# Minibinder interface review: a ladybird globin

The target is globin-1-like isoform X1 from Coccinellini: MGIIYSLLGWSASEDEPDPILGLTPREIKRVKVSWARATADPTKLGANVMMSVFCRLFDKYPEYKKLFPFKDVPDEELKNNMKFKVHCSSVVYNLNQIIDSLDNSELVLGMLDKLATNHIKHNAPHEGFLNIQGIIEDVLRPLNNDEEMKIWSKLLTVAMNYASNKMVEEKKN

The starting design is a 73-residue minibinder: SSSSGLTPEERRRRLRQIERKLRALNRLMDEFRRAIREARARGDEELARYFQKAMGENYQFNMPFILIELAAL

Co-folded model of the target and the binder:
């Protein structure tokens, strides 16, 4: 098997998937560039990416809004509400840290562990990680080509399944 | 010792990344502080306490990971 890959001229280091994240170094670089592009212009989808994600989340899953201190703010007023804006800025910063750390998958797992713990602390359902994935992908889709979206979907599937499963495991203890 | 097999150039690049993360965290903390001041100027102490708690939670989430990266250098 190793001889066949050598005959194909493949570079194992750039095309070998990380055993934890399942992304190759080439795919990780692509995701970092994609995220930097999505957050580069504050007049486009910078912090507004997460405002769009949460507005869509609450439209599709109205029960999730009840978990937030802005639950009584009408949906059409959320984007101008200070609690919502600060929350979304905080989430964007946290995602920036995760994306910046993708070449250190053990650090990423630590961040996901703490994210899961915080969700337990706030009585959030573990399914929330699974349900928000499609919404994130829909918000990113206009900003990315099909190849980039496949990489995003792979990353998000691993991360969201890990965080959701971590919540389930920690609730049993 | 931080002899982890990093070249001097790789160490400097990682230090620059850590510095960017710290500057971004400080900018976020400044956003929280401004929100707190605005809430207090309006007499809304409940909102000010909400932002103060949110600021602390974000800092406690993020700073340990930055320190871990720094310690690995």
């Amino acid at each position: 098997m190793g001889i066949i890959y050598s005959l194909l001229g493949w570079s194992a280091s750039e095309d070998e998937p990380d055993p934890i994240l399942g992304l190759t170094p080439r795919e990780i670089k692509r995701v970092k560039v994609s995220w930097a592009r999505a957050t580069a212009d504050p007049t486009k989808l910078g912090a507004n990416v997460m405002m769009s994600v949460f507005c869509r989340l609450f439209d599709k899953y109205p029960e999730y809004k009840k978990l937030f201190p802005f639950k009584d703010v009408p949906d059409e007023e959320l984007k101008n509400n200070m609690k919502f804006k600060v929350h979304c800025s905080s989430v964007v910063y946290n995602l920036n840290q995760i994306i910046d750390s993708l070449d250190n998958s053990e650090l990423v797992l630590g961040m996901l562990d703490k994210l899961a713990t915080n969700h337990i602390k706030h009585n959030a359902p573990h399914e929330g990680f699974l349900n928000i994935q499609g919404i994130i992908e829909d918000v990113l889709r206009p900003l990315n080509n099909d190849e980039e979206m496949k990489i995003w979907s792979k990353l998000l599937t691993v991360a969201m399944n890990y965080a959701s499963n971590k919540m389930v495991e920690e609730k049993k203890n | 010792s931080s002899s982890s097999g990093l070249t001097p150039e790789e160490r400097r690049r990682r230090l620059r990344q850590i510095e960017r993360k710290l500057r971004a965290l400080n900018r976020l903390m400044d956003e929280f502080r401004r929100a707190i001041r605005e809430a207090r100027a309006r007499g809304d102490e409940e909102l000010a306490r909400y932002f103060q708690k949110a600021m602390g939670e974000n800092y406690q989430f993020n700073m340990p990971f930055i320190l871990i990266e720094l310690a690995a250098l």

The site is mostly helical. The binder's two helices lie along the target from Met82 to Asp100, and the second also reaches the target's loop residue Pro69 and the stretch from Leu107 to Leu115. All structures and binding outcomes here come from computation, not measurement. Every change is made to the binder, on the best design so far.

## The target's Lys83 edge and Tyr93 face

In trial 1, the Tyr50Glu variant shows essentially unchanged predicted binding. The tyrosine, on helix 2, rests against the target's Pro69 and Lys83, whereas glutamate forms a salt bridge with Lys83. Charge pairing seems to make up for the lost packing, and the starting design stays.

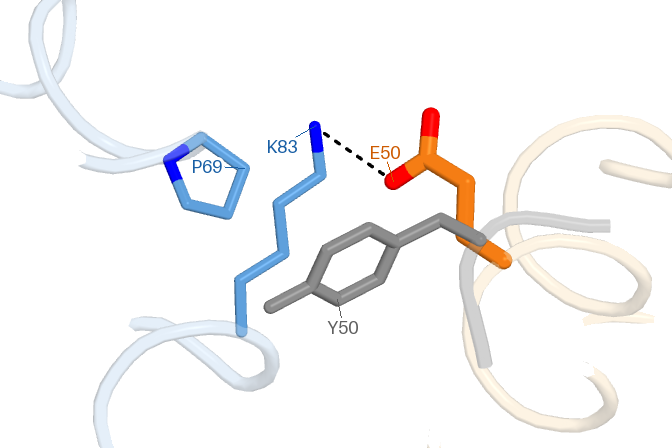
Tyr50Glu beside Pro69 and Lys83, with the old side chain in gray, the new one in orange and target residues in blue. Dashes in these pictures mark polar contacts in a single prediction; the description keeps to bonds found in a majority of the models.

In trial 2, the Leu28Ile/Ile66Thr form is predicted to perform on a par with the starting design. Ile28 keeps leucine's contact with the target's Tyr93 but loses Ser89, while Thr66 hydrogen-bonds to the target's Gln97. The binder shifts, gaining contacts around the target's Met82 and Val86 as its Lys21, Ala24 and Leu25 lose theirs with Tyr93. These may cancel out, and neither change is kept.

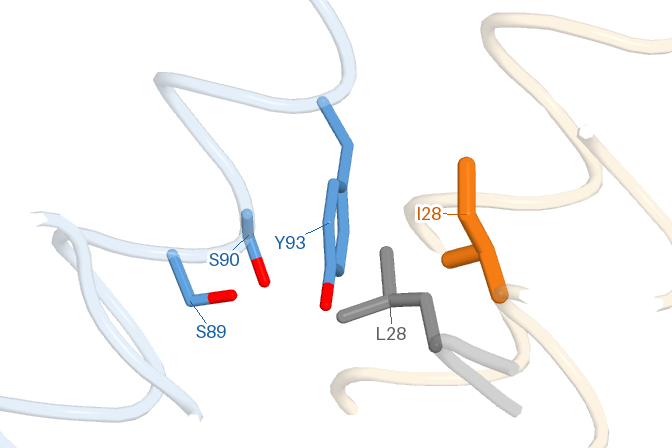
Leu28Ile with the target's Ser89, Ser90 and Tyr93.

With Leu25His/Tyr50Glu/Phe61Tyr in trial 3, affinity is expected to fall. His25 adds a hydrogen bond to the target's Tyr93, but Tyr61 loses the phenylalanine's contact with Asn94, and Glu50 only leans on Lys83, without a salt bridge. Since Tyr50Glu alone is neutral, suspicion falls on the added polarity at 25 or 61.

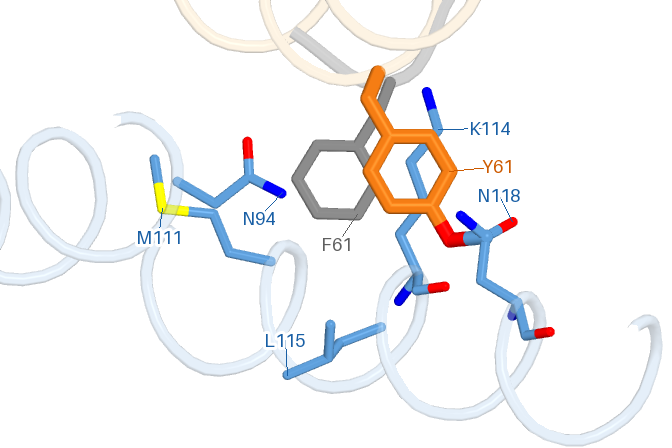
Phe61Tyr among the target's Asn94, Met111, Lys114, Leu115 and Asn118.

Trial 4, Lys21Leu/Ala24Leu/Asn58Gly, shows reduced binding in the model. Leu21 keeps the target's Gln97 but loses Asp100 and a backbone hydrogen bond to Tyr93, while Leu24 moves from Tyr93 to Asn96 and Gln97 as the binder repositions. Gly58 gives up a hydrogen bond to the target's Asn94, and glycine also tends to destabilize helices. Any of these could contribute.

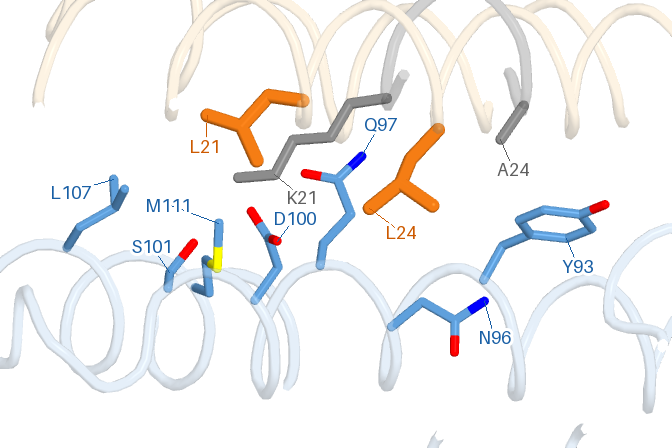
Lys21Leu and Ala24Leu near the target's Tyr93, Asn96, Gln97 and Asp100.

In trial 5, the Lys21Val form is predicted to perform worse than the starting design. Valine still touches the target's Gln97 and Asp100, but the backbone hydrogen bond to Tyr93 goes, as does one between the binder's Gln60 and the target's Lys114. Lysine's reach and positive charge plausibly suit this polar, acidic patch better.

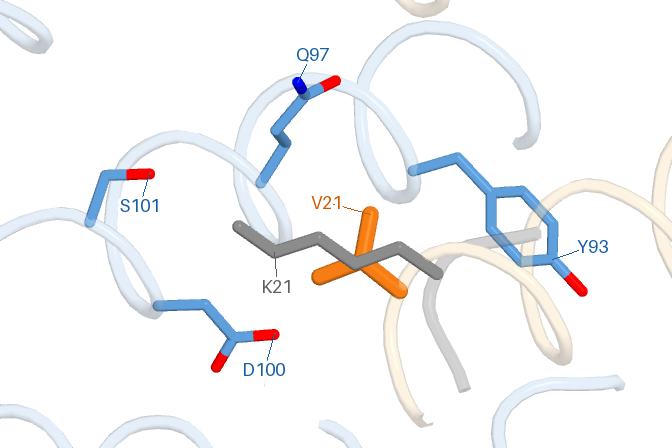
Lys21Val with the target's Tyr93, Gln97, Asp100 and Ser101.

With Ala24Gln/Ala35Lys/Tyr50Arg in trial 6, predicted affinity drops sharply. The model cannot place the binder reliably, so there are no new contacts to interpret. Longer side chains replace alanines near the target's Tyr93 and Met82, and arginine brings a like charge toward Lys83, but crowding and repulsion remain guesses. The starting design still stands.

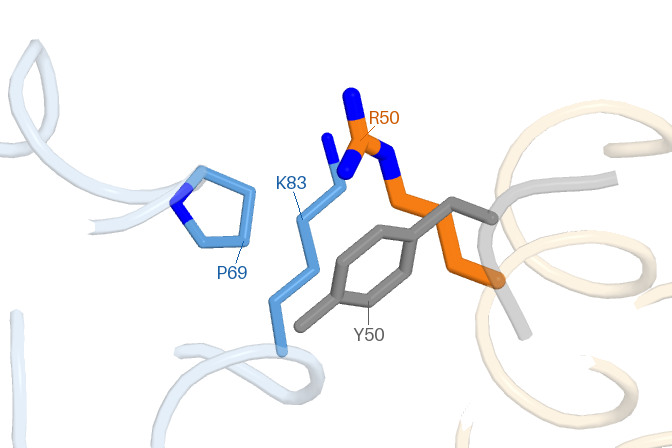
Tyr50Arg and the target's Pro69 and Lys83.

## The middle of the site, from Val86 to Gln97

In trial 7, the Leu28Phe/Asn58Phe variant shows improved predicted binding and becomes the best design so far. Phe28 lies against the target's Ser89 and Ser90, where leucine touched Ser89 and Tyr93. Phe58 trades the hydrogen bond to Asn94 for packing against Tyr93. Small serines plausibly leave room for a broad ring, though the two changes cannot be credited separately.

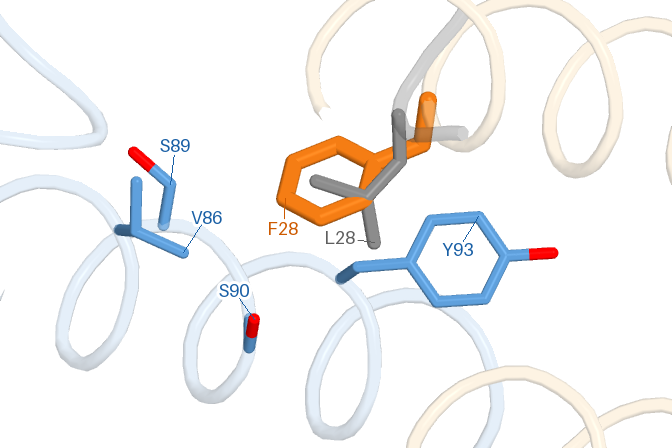
Leu28Phe with the target's Val86, Ser89, Ser90 and Tyr93.

In trial 8, the Glu31Trp/Phe58Asn/Leu67Glu form is predicted to outperform the best design so far, and is carried forward. Glu31 has no lasting target contact, whereas tryptophan reaches the hydrophobic Leu45, Met82 and Val86. The restored Asn58 hydrogen-bonds to the target's Ser90, position 67 stays off the interface, and the binder's Glu46 gains a salt bridge with Lys83. Covering the nonpolar patch is a likely explanation, although Trp31 is not tested alone.

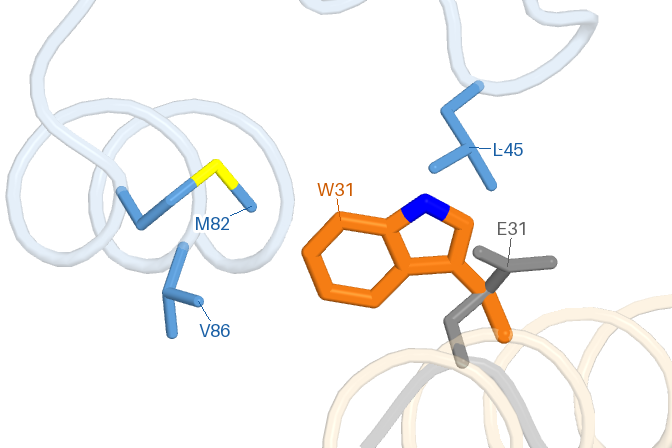
Glu31Trp with the target's Leu45, Met82 and Val86.

With Asn62His in trial 9, affinity is expected to rise, and this becomes the best design so far. Histidine retains asparagine's hydrogen bond to the target's Asn94 and its contact with Tyr93, while also packing against Asn94 and Gln97. The neighbouring binder residue Phe61 loses touch with Asn94. A polar ring appears to fill this spot more fully while still satisfying the target's amide.

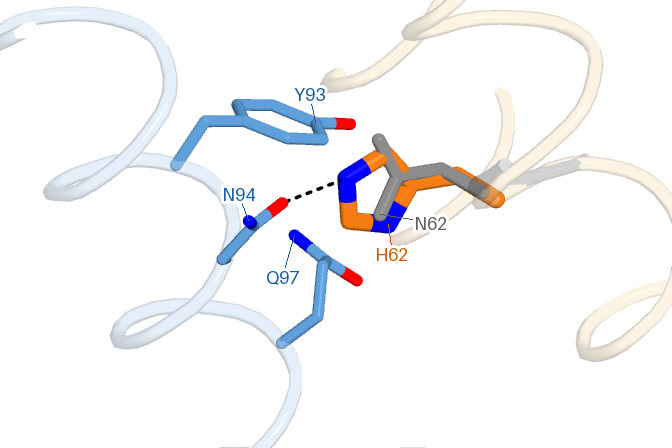
Asn62His with the target's Tyr93, Asn94 and Gln97.

## Helix 1 and its neighbours on helix 2

In trial 10, the Arg20Tyr/Ala24Phe/Tyr50Ala variant shows greatly reduced predicted binding. Tyr20 forfeits arginine's salt bridge with the target's Asp100, and Ala50 only grazes Lys83, where tyrosine now covers Pro69, Lys83 and Val86. Phe24 finds the target's Pro42 and Tyr93, but this apparently cannot offset losses at both ends of the site.

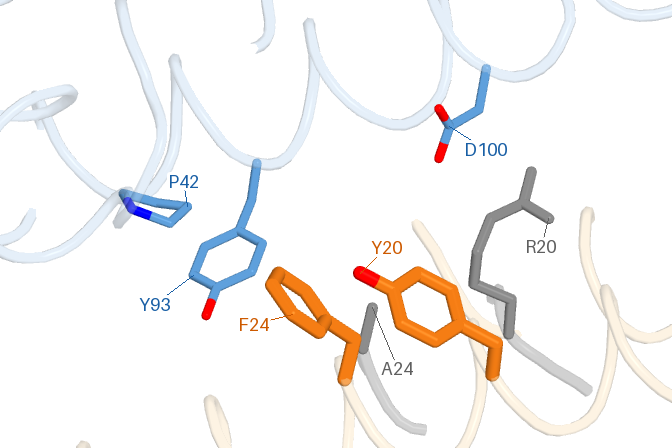
Ala24Phe and Arg20Tyr with the target's Pro42, Tyr93 and Asp100.

In trial 11, the Gln17Arg/Phe28Tyr/His62Phe form is predicted to perform far worse than the best design so far. Arg17 gains a salt bridge with the target's Asp103, and Tyr28 hydrogen-bonds to Ser89 and Ser90. Phe62 packs much as histidine does but cannot hydrogen-bond to Asn94, and the binder's Leu25 loses its backbone bond to Tyr93. An unsatisfied Asn94 or a crowded hydroxyl at 28 could be responsible, but the contacts do not account for so large a drop.

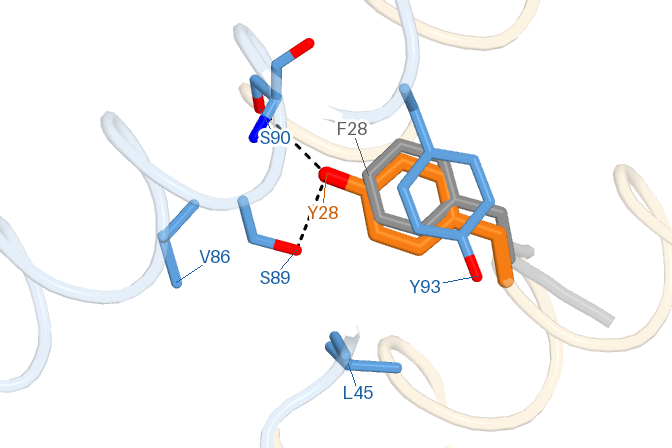
Phe28Tyr among the target's Leu45, Val86, Ser89, Ser90 and Tyr93.

With Tyr50Trp in trial 12, predicted affinity stays about level, so tyrosine remains. The larger ring covers the same target residues, Pro69, Lys83 and Val86. Elsewhere, the binder's His62 gains hydrogen bonding to Gln97, while its Leu25 loses Tyr93 and its Leu47 loses Met82. Extra bulk seems merely to redistribute contacts.

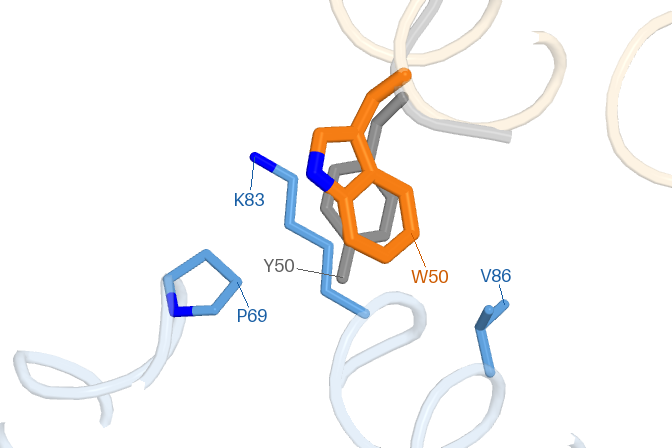
Tyr50Trp with the target's Pro69, Lys83 and Val86.

Trial 13, Leu25Glu/Ile68Tyr/Glu69Gln, shows weaker modelled binding. Glu25 replaces leucine's packing on the target's Tyr93 with an added hydrogen bond. Tyr68 only brushes the target's Leu107, which Gln69 contacts just as glutamate does. Placing a charge where a nonpolar side chain covered the tyrosine ring is a plausible cost, though it is not isolated.

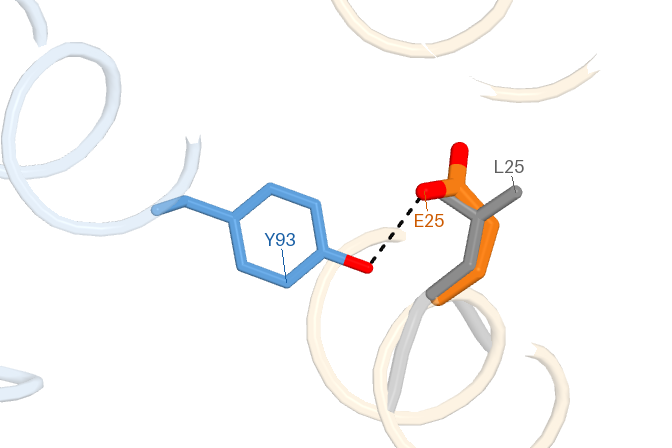
Leu25Glu beside the target's Tyr93.

In trial 14, the Ala24Ser form is predicted to match the best design so far and is not kept. Alanine only skims the target's Tyr93, whereas serine hydrogen-bonds to it. The new bond may simply replace one with water, leaving little net gain.

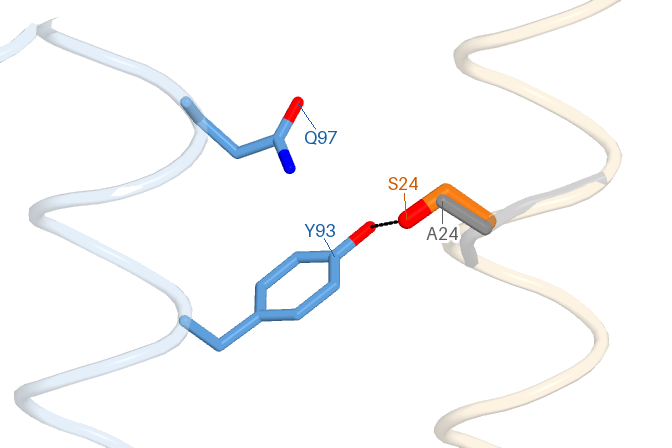
Ala24Ser with the target's Tyr93 and Gln97.

With Lys21Tyr/Leu25Met/Glu69Ile in trial 15, affinity is expected to decrease. Tyr21 reaches the target's Gln97 and Met111, giving up lysine's contact with Asp100 and its hydrogen bond to Ser101. Met25 keeps the backbone bond to Tyr93 but no longer packs there, and Ile69 stays against Leu107. The result fits a preference for lysine at 21, although the lost packing at 25 may also matter.

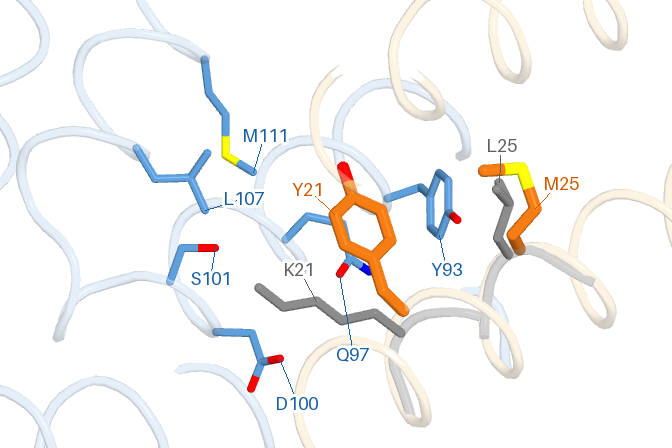
Lys21Tyr and Leu25Met near the target's Tyr93, Gln97, Asp100, Ser101 and Met111.

## Helix 2 against the target's Lys83, Lys114 and Leu107

In trial 16, the Tyr50Trp/Gln60Asp variant shows essentially unchanged predicted binding and is set aside. Trp50 again covers the target's Pro69, Lys83 and Val86. Asp60 loses the backbone hydrogen bond to Lys114 and forms no salt bridge despite its opposite charge. Since Tyr50Trp alone is also neutral, position 60 appears tolerant.

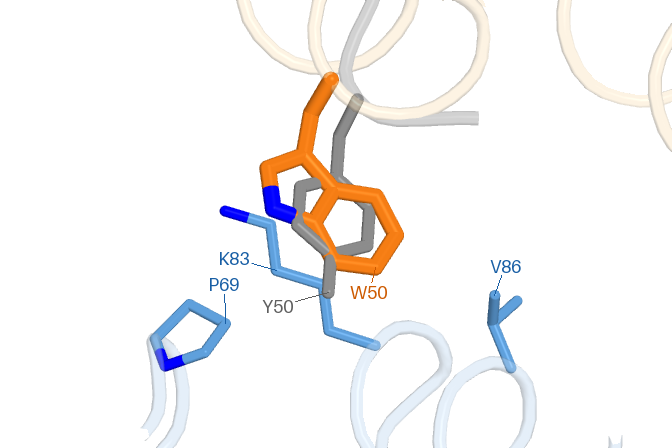
Tyr50Trp against the target's Pro69, Lys83 and Val86.

In trial 17, the Thr7Ser/Tyr50Phe/Ile68Glu form is predicted to perform on a par with the best design so far, which stays. Ser7 sits in a loop without lasting target contact, and Glu68 scarcely reaches the target's Leu107. Phe50 keeps tyrosine's packing on Pro69, Lys83 and Val86, suggesting that the hydroxyl is dispensable.

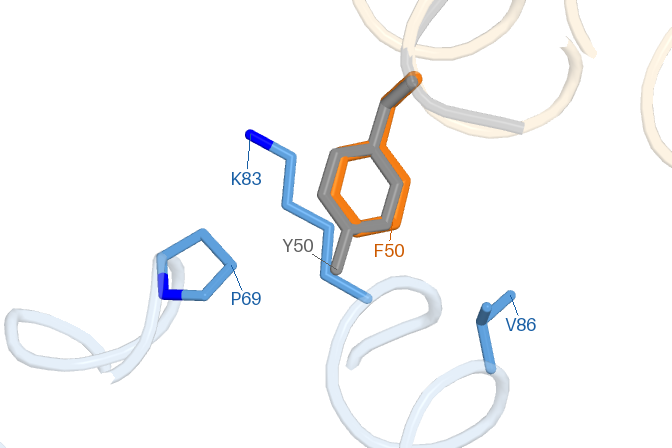
Tyr50Phe with the target's Pro69, Lys83 and Val86.

## The resulting interface

The best design overall comes from trial 9 and carries Leu28Phe/Glu31Trp/Asn62His/Leu67Glu: SSSSGLTPEERRRRLRQIERKLRALNRFMDWFRRAIREARARGDEELARYFQKAMGENYQFHMPFIEIELAAL

It is predicted to bind far better than the starting design, and its interface is modelled with confidence.

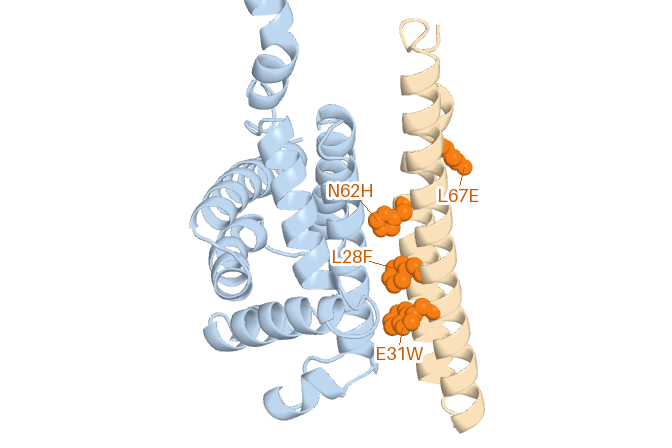
The whole final complex, with the target in pale blue, the binder in pale orange and side chains that differ from the start as orange spheres.

## What this target wants

The predictions favor a nonpolar, largely aromatic core. Binder residues Trp31, Phe32, Leu47 and Phe51 cover the target's Met82 and Val86 patch, Phe28 lies over Ser89, Ser90 and Tyr93, and Leu25 rests on Tyr93. Phe61 and Phe65 cover the target from Leu107 to Leu115. Phe28 and Trp31 arrive alongside other changes, and Phe32, Leu47, Phe51 and Phe65 are never varied, so their individual worth is inferred.

The best-supported polar choices are histidine at 62, which both packs and hydrogen-bonds to the target's Asn94, and lysine at 21, beside Asp100 and Ser101. Asn58 bonds to the target's Ser90. At the rim, the model pairs the binder's Arg13 with Asp103, Arg20 with Asp100 and Glu46 with Lys83. Position 50 accepts tyrosine, phenylalanine, tryptophan or, in the starting design, glutamate, while 24 accepts alanine or serine.

The predictions argue against replacing Lys21 with a hydrophobic residue. More tentatively, because the evidence comes from combined changes, they disfavor polar residues at 25, bulk at 24, tyrosine at 28 or 61, phenylalanine at 62, arginine or alanine at 50, and removal of Arg20. An added hydrogen bond or salt bridge is not enough by itself to raise predicted affinity; the favored designs extend their packing while keeping nearby polar groups paired.